Interviewer: The target is a DUF4376 domain-containing protein from Enterobacteriaceae, with this sequence: IGLLLELDHRYEDERHGYIEFEGSHFQADESSRTILGQYIQADTAPEYWLDTLNTKHSPFTVDQCKALLGAIVARDQVLHSAMADNKRQIRELAEKRDYTGLKTLSESLGM

The starting minibinder is: GPVLVVDVAELPNLDLAIALRRALDTGIPVTALFEGHGGVQRRRLTRSDARAVAAYALKQAEKDPDFPARRRAAARR

Modelled complex:
């Protein structure tokens, strides 16, 4: 019921969370993803890339842009799979009207 | 209610780590100001992001040769 919406919100929060890459922490918000994609598409290295402490990483190559965006997308896939599994369990319990099971699952997810 | 606002570009890394840790310990929400890749951003940090930035900021602060003295001084506050 409302649990499915909570899972959607959690997924969005987690996929936009900061990401560790090469020992530093970087933003994974929609703007960062878009701009990384633009440099990759143009096959052009940015002059520098900012991390979450506003440290400039220079040089920052097109291959690093690809690797960072690749790490972000790989994490997205892991998060989405986990969310899909939880949603499947919720739907199965709801179909059976197993309200005790739904409460238990909700508590185990911290919801 | 109270919200901690931190300017990442203005606050030294140790002070940032301490402020974030205190906000996490007391349950105070955090809003960060920093330069993003799409321009200057104001962003409410999740607890997970606040922990990550605090740890990263502390790690970077530890690279300062004066870190032990600065940590002792900060602990007195």
């Amino acid at each position: 019921i409302g649990l499915l919406l909570e899972l959607d919100h959690r997924y969005e929060d987690e996929r936009h969370g900061y990401i560790e890459f090469e020992g530093s922490h970087f933003q994974a918000d929609e703007s960062s993803r878009t701009i990384l994609g633009q440099y990759i598409q143009a096959d052009t290295a940015p002059e520098y890339w900012l991390d979450t402490l506003n440290t400039k990483h220079s040089p920052f190559t097109v291959d690093q842009c690809k690797a960072l965006l690749g790490a972000i997308v790989a994490r997205d896939q892991v998060l989405h799979s986990a969310m899909a599994d939880n949603k499947r369990q919720i739907r199965e319990l709801a179909e059976k009207r197993d309200y005790t099971g739904l409460k238990t699952l909700s508590e185990s997810l911290g919801m | 209610g109270p919200v901690l606002v931190v300017d990442v570009a203005e606050l030294p890394n140790l002070d940032l780590a301490i402020a974030l840790r205190r906000a996490l310990d007391t349950g105070i929400p955090v809003t960060a100001l920093f330069e993003g890749h799409g321009g200057v951003q104001r962003r409410r940090l999740t607890r997970s992001d606040a922990r990550a930035v605090a740890a990263y900021a502390l790690k970077q602060a530890e690279k300062d040769p004066d870190f032990p003295a600065r940590r002792r001084a900060a602990a007195r506050r």

Designer: All structures and outcomes here come from computational predictions of the interface, not from measurements.

Interviewer: Does the G38D/Y56R candidate lose or gain affinity relative to the starting design?

Designer: It is predicted to lose a great deal. In the starting design, our parent, binder Tyr56 hydrogen-bonds to target Ser24 and Asp51 and rests against His25 and Leu53, while binder Gly38 grazes target Ser31 and Ile35. The candidate has no reliable bound structure, so neither replacement can be singled out.

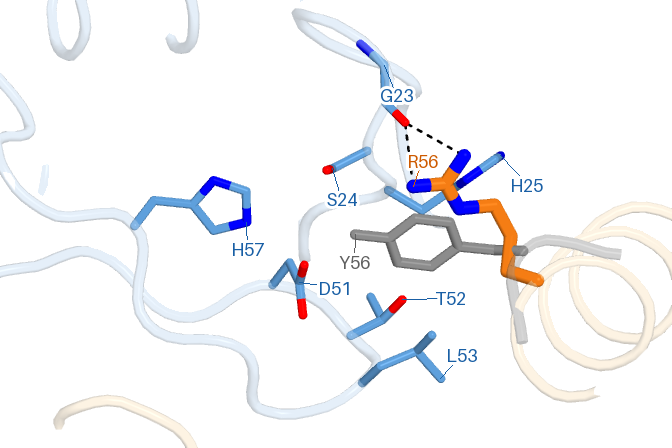
Y56R, with the old side chain gray, the new one orange, and target residues including Ser24, His25, Asp51 and Leu53 blue. These views use one predicted model apiece and draw its polar contacts as dashes; a bond that most other predictions lack is treated as absent in the text.

Interviewer: Is E35R/A57L a weaker or stronger partner for the target?

Designer: Far weaker, the prediction suggests. Binder Glu35 lies against target Leu50 and makes a backbone hydrogen bond to Asn54, and binder Ala57 sits on target Leu53. Reversed charge or added bulk could disturb these sites, but the complex is too uncertain to tell.

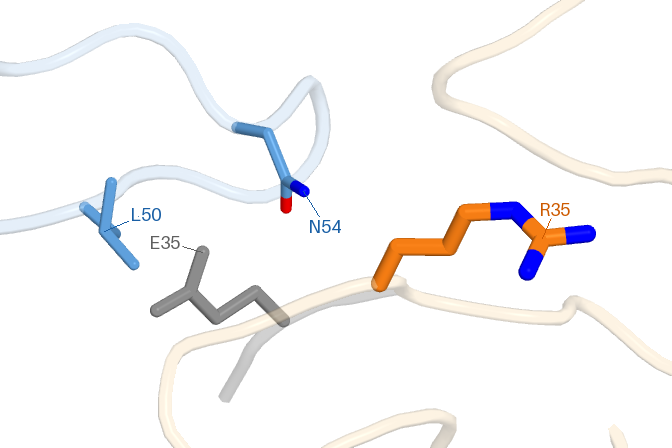
E35R laid onto the parent's pose, beside target Leu50 and Asn54.

Interviewer: Might L16M/R43K/A57V be expected to bind more poorly?

Designer: Yes, much poorer binding is expected. The parent's Arg43 hydrogen-bonds to the backbone of target His16, and its Leu16 and Ala57 border target Leu53. Lysine may lack arginine's reach, or valine may crowd the site, but no dependable pose emerges.

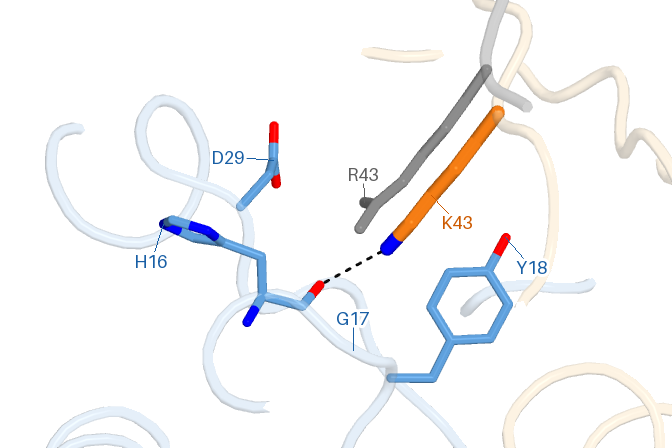
R43K near target His16, Gly17, Tyr18 and Asp29.

Interviewer: Does A9W/E35K/D49V lose or gain affinity?

Designer: It loses heavily in the prediction. The parent's Ala9 only brushes target Asn54, where its Glu35 makes a backbone bond, and its Asp49 bonds to the backbone of target Tyr18. This candidate also cannot be placed with confidence, leaving the cause open.

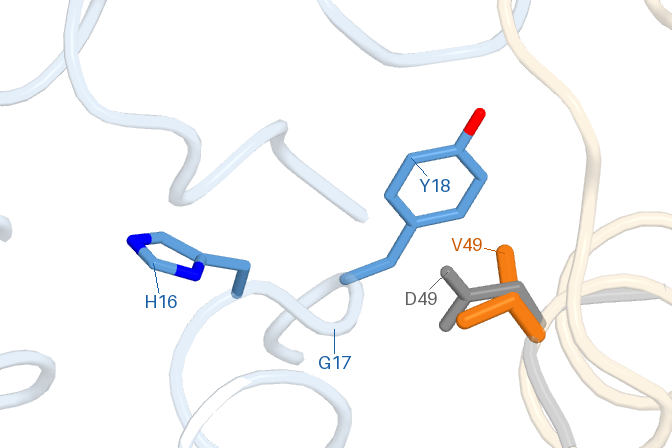
D49V laid onto the parent's pose, with target His16, Gly17 and Tyr18.

Interviewer: Is F34Q a weaker or stronger partner?

Designer: Stronger, as modelled, and it becomes the parent. Phe34, on the binder's second strand, lies against target Gln27. Glutamine instead hydrogen-bonds to target Tyr18 and the backbone of Thr52, suggesting that an amide satisfies polar groups that a phenyl ring cannot. Binder His37 also gains a bond to target Ser32, and binder Lys59 to the backbone of target Gly23.

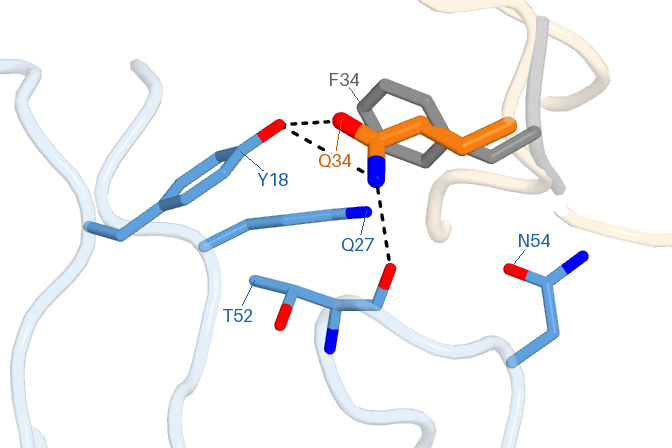
F34Q among target Tyr18, Gln27, Thr52 and Asn54.

Interviewer: Might Y56T bind more poorly than this parent?

Designer: Yes, poorer binding is expected. Threonine, on the binder's second helix, bonds to target His25 and still touches Leu53, but gives up tyrosine's bonds to Ser24 and Asp51. It is probably too short to span this patch. Binder Ala57 also loses contact with target Leu53, and the new bonds from binder His37 and Lys59 disappear.

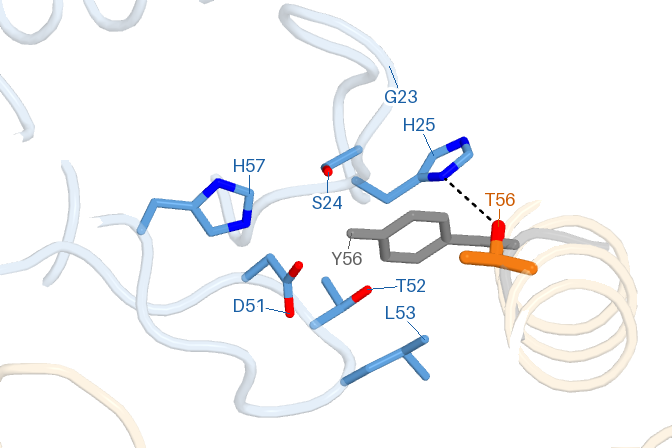
Y56T facing target Ser24, His25, Asp51 and Leu53.

Interviewer: Does L16I/E35R lose or gain affinity?

Designer: It loses predicted affinity. Binder Ile16 grazes target Leu53 just as leucine does. Binder Arg35 keeps the contact with target Leu50 and the backbone bond to Asn54, and now leans on Asn54 too. Binder His37 loses its bond to target Ser32, but the contacts offer no clear explanation.

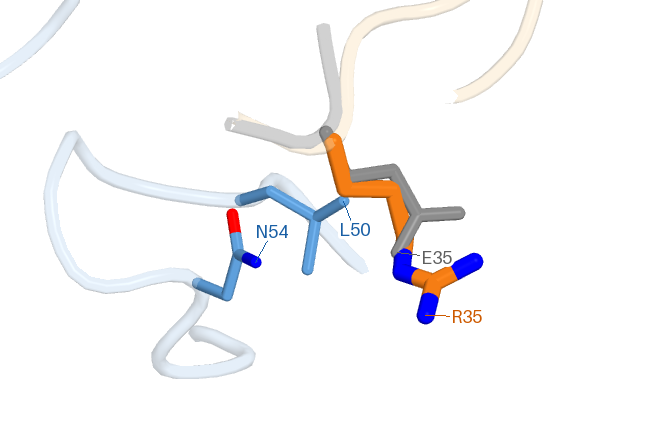
E35R beside target Leu50 and Asn54.

Interviewer: Is A32V a weaker or stronger partner?

Designer: Stronger, it appears from the model, so Val32 is carried forward. Alanine at this second-strand position has no consistent target contact, whereas valine just reaches target Tyr18. That touch explains little; valine's preference for strands may also steady the binder.

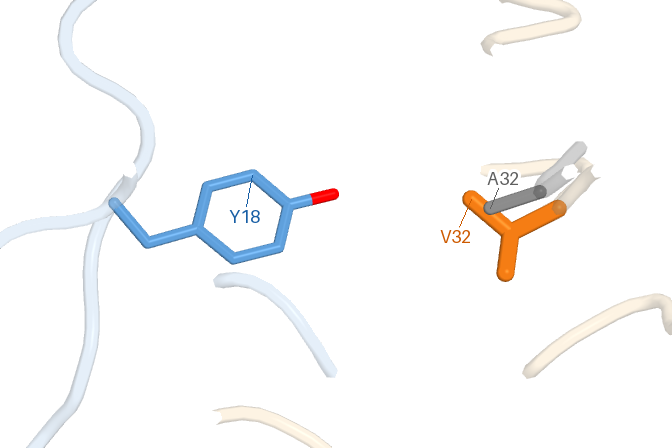
A32V next to target Tyr18.

Interviewer: Might Y56H be expected to bind more poorly?

Designer: No; predicted binding is similar, and the parent keeps Tyr56. Histidine loses the hydrogen bonds to target Ser24 and Asp51, but still covers both, along with His25 and Leu53, and bonds to the His25 backbone. Set beside threonine, this suggests that a ring covering the patch matters more than tyrosine's particular bonds.

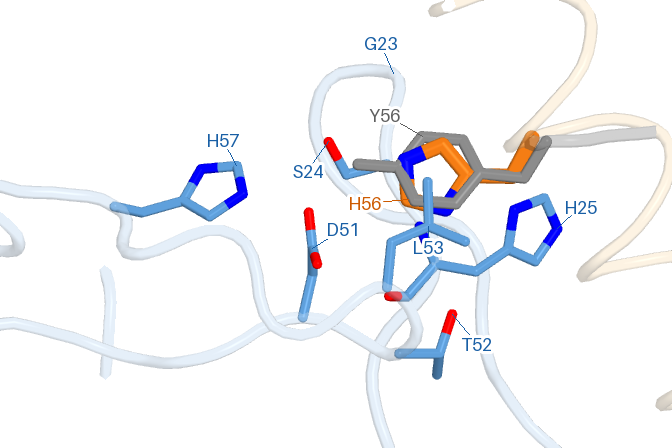
Y56H facing target Ser24, His25, Asp51 and Leu53.

Interviewer: Does D49M lose or gain affinity?

Designer: It is computed to lose affinity. Methionine, on the binder's second helix, lies against target Gly17 and Tyr18 as aspartate does, but drops the hydrogen bond to the Tyr18 backbone. A long, flexible side chain may be a poor fit beside a polar backbone that it leaves unsatisfied.

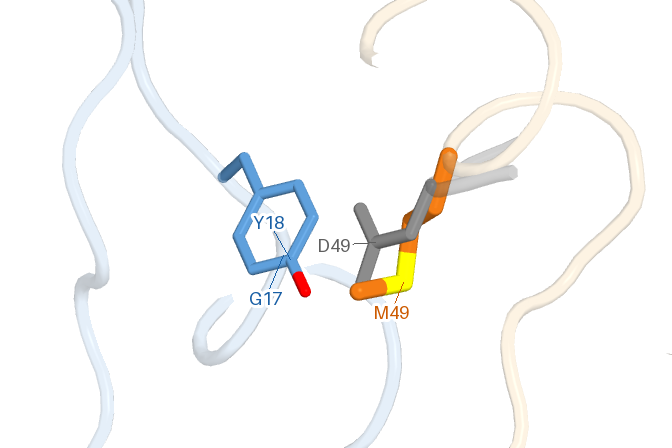
D49M beside target Gly17 and Tyr18.

Interviewer: Is Q34N/V53L/K59R a weaker or stronger partner?

Designer: Stronger, by prediction, and all three replacements enter the parent. Binder Val53 contacts only target Tyr18, while leucine there also reaches the target's Thr52 and Leu53. Binder Asn34 keeps the bond to the target Thr52 backbone but loses the one to Tyr18, and binder Arg59 merely skims target Gly23, where lysine made a bond. Binder Gly38 gains a backbone bond to target Ser31. Fuller hydrophobic packing is a plausible contributor, though it isn't isolated.

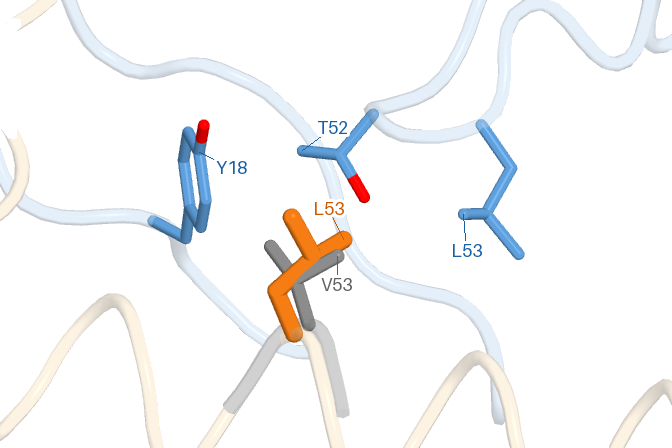
Binder V53L with target Tyr18, Thr52 and Leu53.

Interviewer: Might V32F/H37V/G38N bind more poorly?

Designer: No; binding is expected to be similar, and the parent stays. In the binder's loop, His37 contacts target Trp49 and Leu50 and bonds to Ser32 and the Leu50 backbone. Valine settles instead against target Ser31, Ser32 and Ile35. Binder Asn38 loses glycine's bond to target Ser31, while binder Phe32 only brushes target Tyr18 and Thr52. The new packing, with a backbone bond from binder Glu35 to target Gln27, may offset the losses.

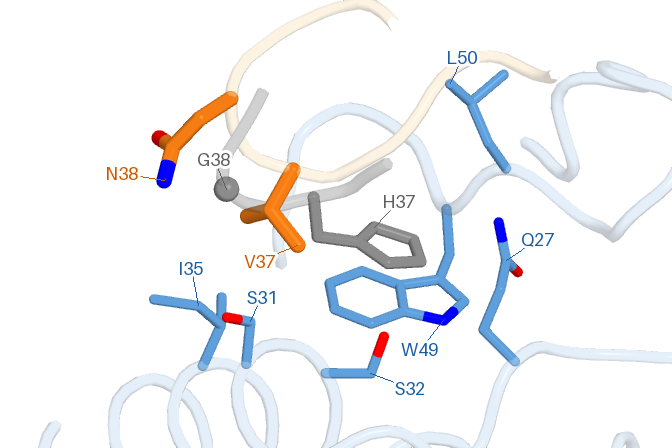
H37V/G38N among target Ser31, Ser32, Ile35, Trp49 and Leu50.

Interviewer: Does R59K lose or gain affinity?

Designer: Neither gain nor loss is predicted, so Arg59 remains. Lysine restores the hydrogen bond to the backbone of target Gly23, which arginine only skims. That bond seems to count for little, which points to Q34N, V53L or both for the earlier gain.

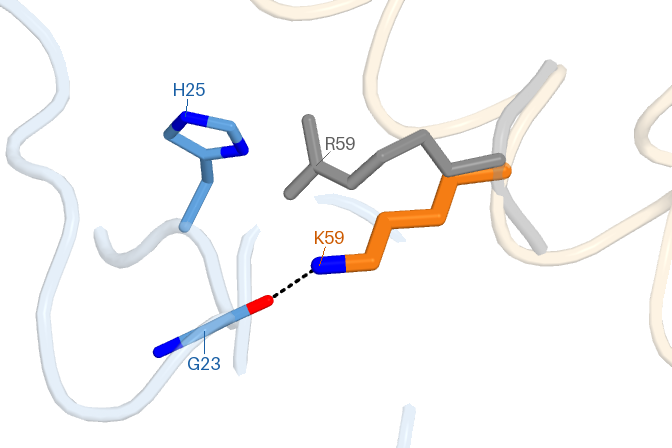
R59K near target Gly23 and His25.

Interviewer: Is L16F/D49A a weaker or stronger partner?

Designer: Stronger in the prediction, and it becomes the parent. Phe16, on the binder's first helix, rests against target Leu53, which leucine hardly reached. Binder Ala49 gives up aspartate's contacts with target Gly17 and Tyr18. Binder Asn34 gains bonds to target Tyr18 and Gln27, although binder Glu35 and His37 lose their packing against target Leu50. The ring may outweigh the losses, or alanine may leave room that methionine doesn't; their effects aren't separated.

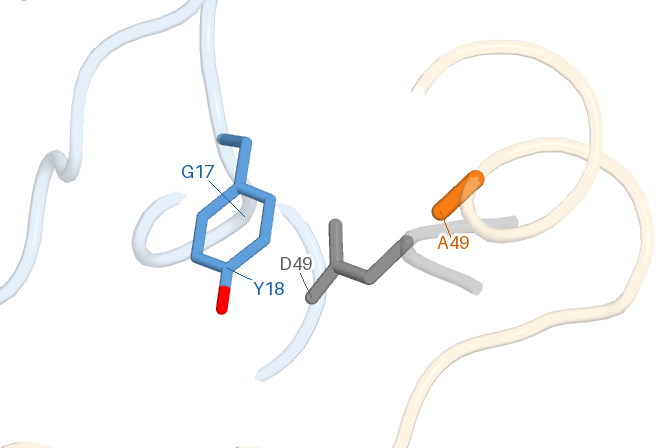
D49A beside target Gly17 and Tyr18.

Interviewer: Might G38V be expected to bind more poorly?

Designer: Yes, far poorer binding is expected. Binder Gly38 lightly touches target Ser31 and Ile35 in this parent. Valine presses on Ser31, and binder Asn34 loses its bonds to target Gln27 and the Thr52 backbone. A branched side chain may distort the loop and shift the adjoining strand. Asparagine was tolerated here, but with different neighbours.

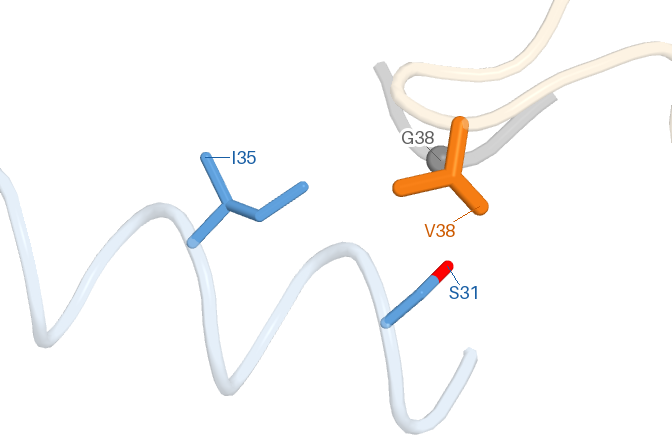
G38V near target Ser31 and Ile35.

Interviewer: Does G36R lose or gain affinity?

Designer: A large loss is predicted. Gly36, in the same binder loop, grazes target Gln27 and Leu50. Arginine adds a salt bridge to target Asp29 and a hydrogen bond to Ser31. However, binder Asn34 loses its bond to target Tyr18 and its packing against Thr52, and binder Glu35 loses its backbone bond to target Gln27. Accommodating arginine seems to unseat the strand, costing more than the new contacts supply.

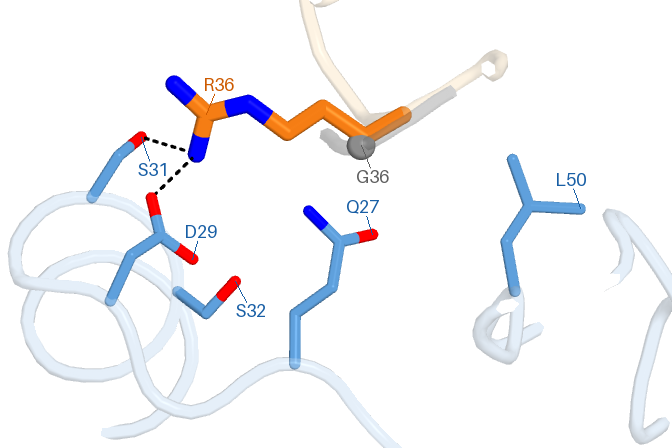
G36R among target Gln27, Asp29, Ser31, Ser32 and Leu50.

Interviewer: Is V3H/E35L/Y56H a weaker or stronger partner?

Designer: Far weaker, as computed, with no trustworthy pose. The parent's Val3 makes no steady contact, while its Glu35 makes backbone bonds to target Gln27 and Asn54. Y56H alone was neutral in an earlier parent, so suspicion falls on the other replacements or the combination.

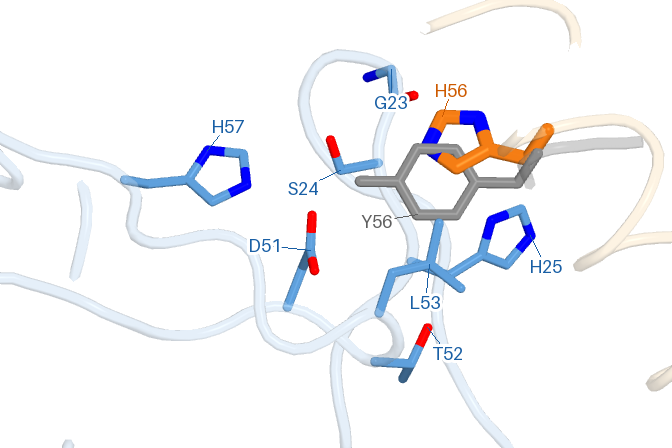
Y56H with target Ser24, His25, Asp51 and Leu53.

Interviewer: Which design ranks best overall?

Designer: The one carrying L16F/A32V/F34N/D49A/V53L/K59R. It is predicted to bind far better than the start, with a confidently modelled interface. Its sequence is: GPVLVVDVAELPNLDFAIALRRALDTGIPVTVLNEGHGGVQRRRLTRSAARALAAYALRQAEKDPDFPARRRAAARR

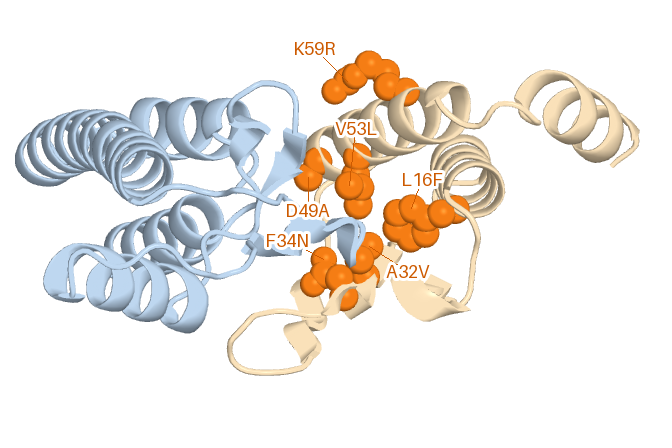
The final complex, with the target pale blue, the binder pale orange, and side chains that differ from the start as orange spheres.

Interviewer: What does this target want from a binder?

Designer: The predictions favor hydrophobic packing around target Tyr18 and Leu53. In the best design, binder Leu45 and Leu53 meet target Tyr18, and binder Val8, Phe16 and Ala57 gather around target Leu53. They also favor valine at binder position 32, an amide at 34 to bond with target Tyr18 and the Thr52 backbone, and a ring at binder position 56, tyrosine or histidine, across target Ser24, His25 and Asp51. Binder position 59 accepts lysine or arginine.

On the binder, they argue against threonine at 56, methionine at 49, and arginine at 36 or valine at 38, where glycine is the safer choice. Keeping Glu35 and Ala57 is prudent, although their replacements fare badly only in combinations and never appear alone. A new contact, even a salt bridge, seems not to be worth disturbing the hydrogen bonds of the binder's second strand.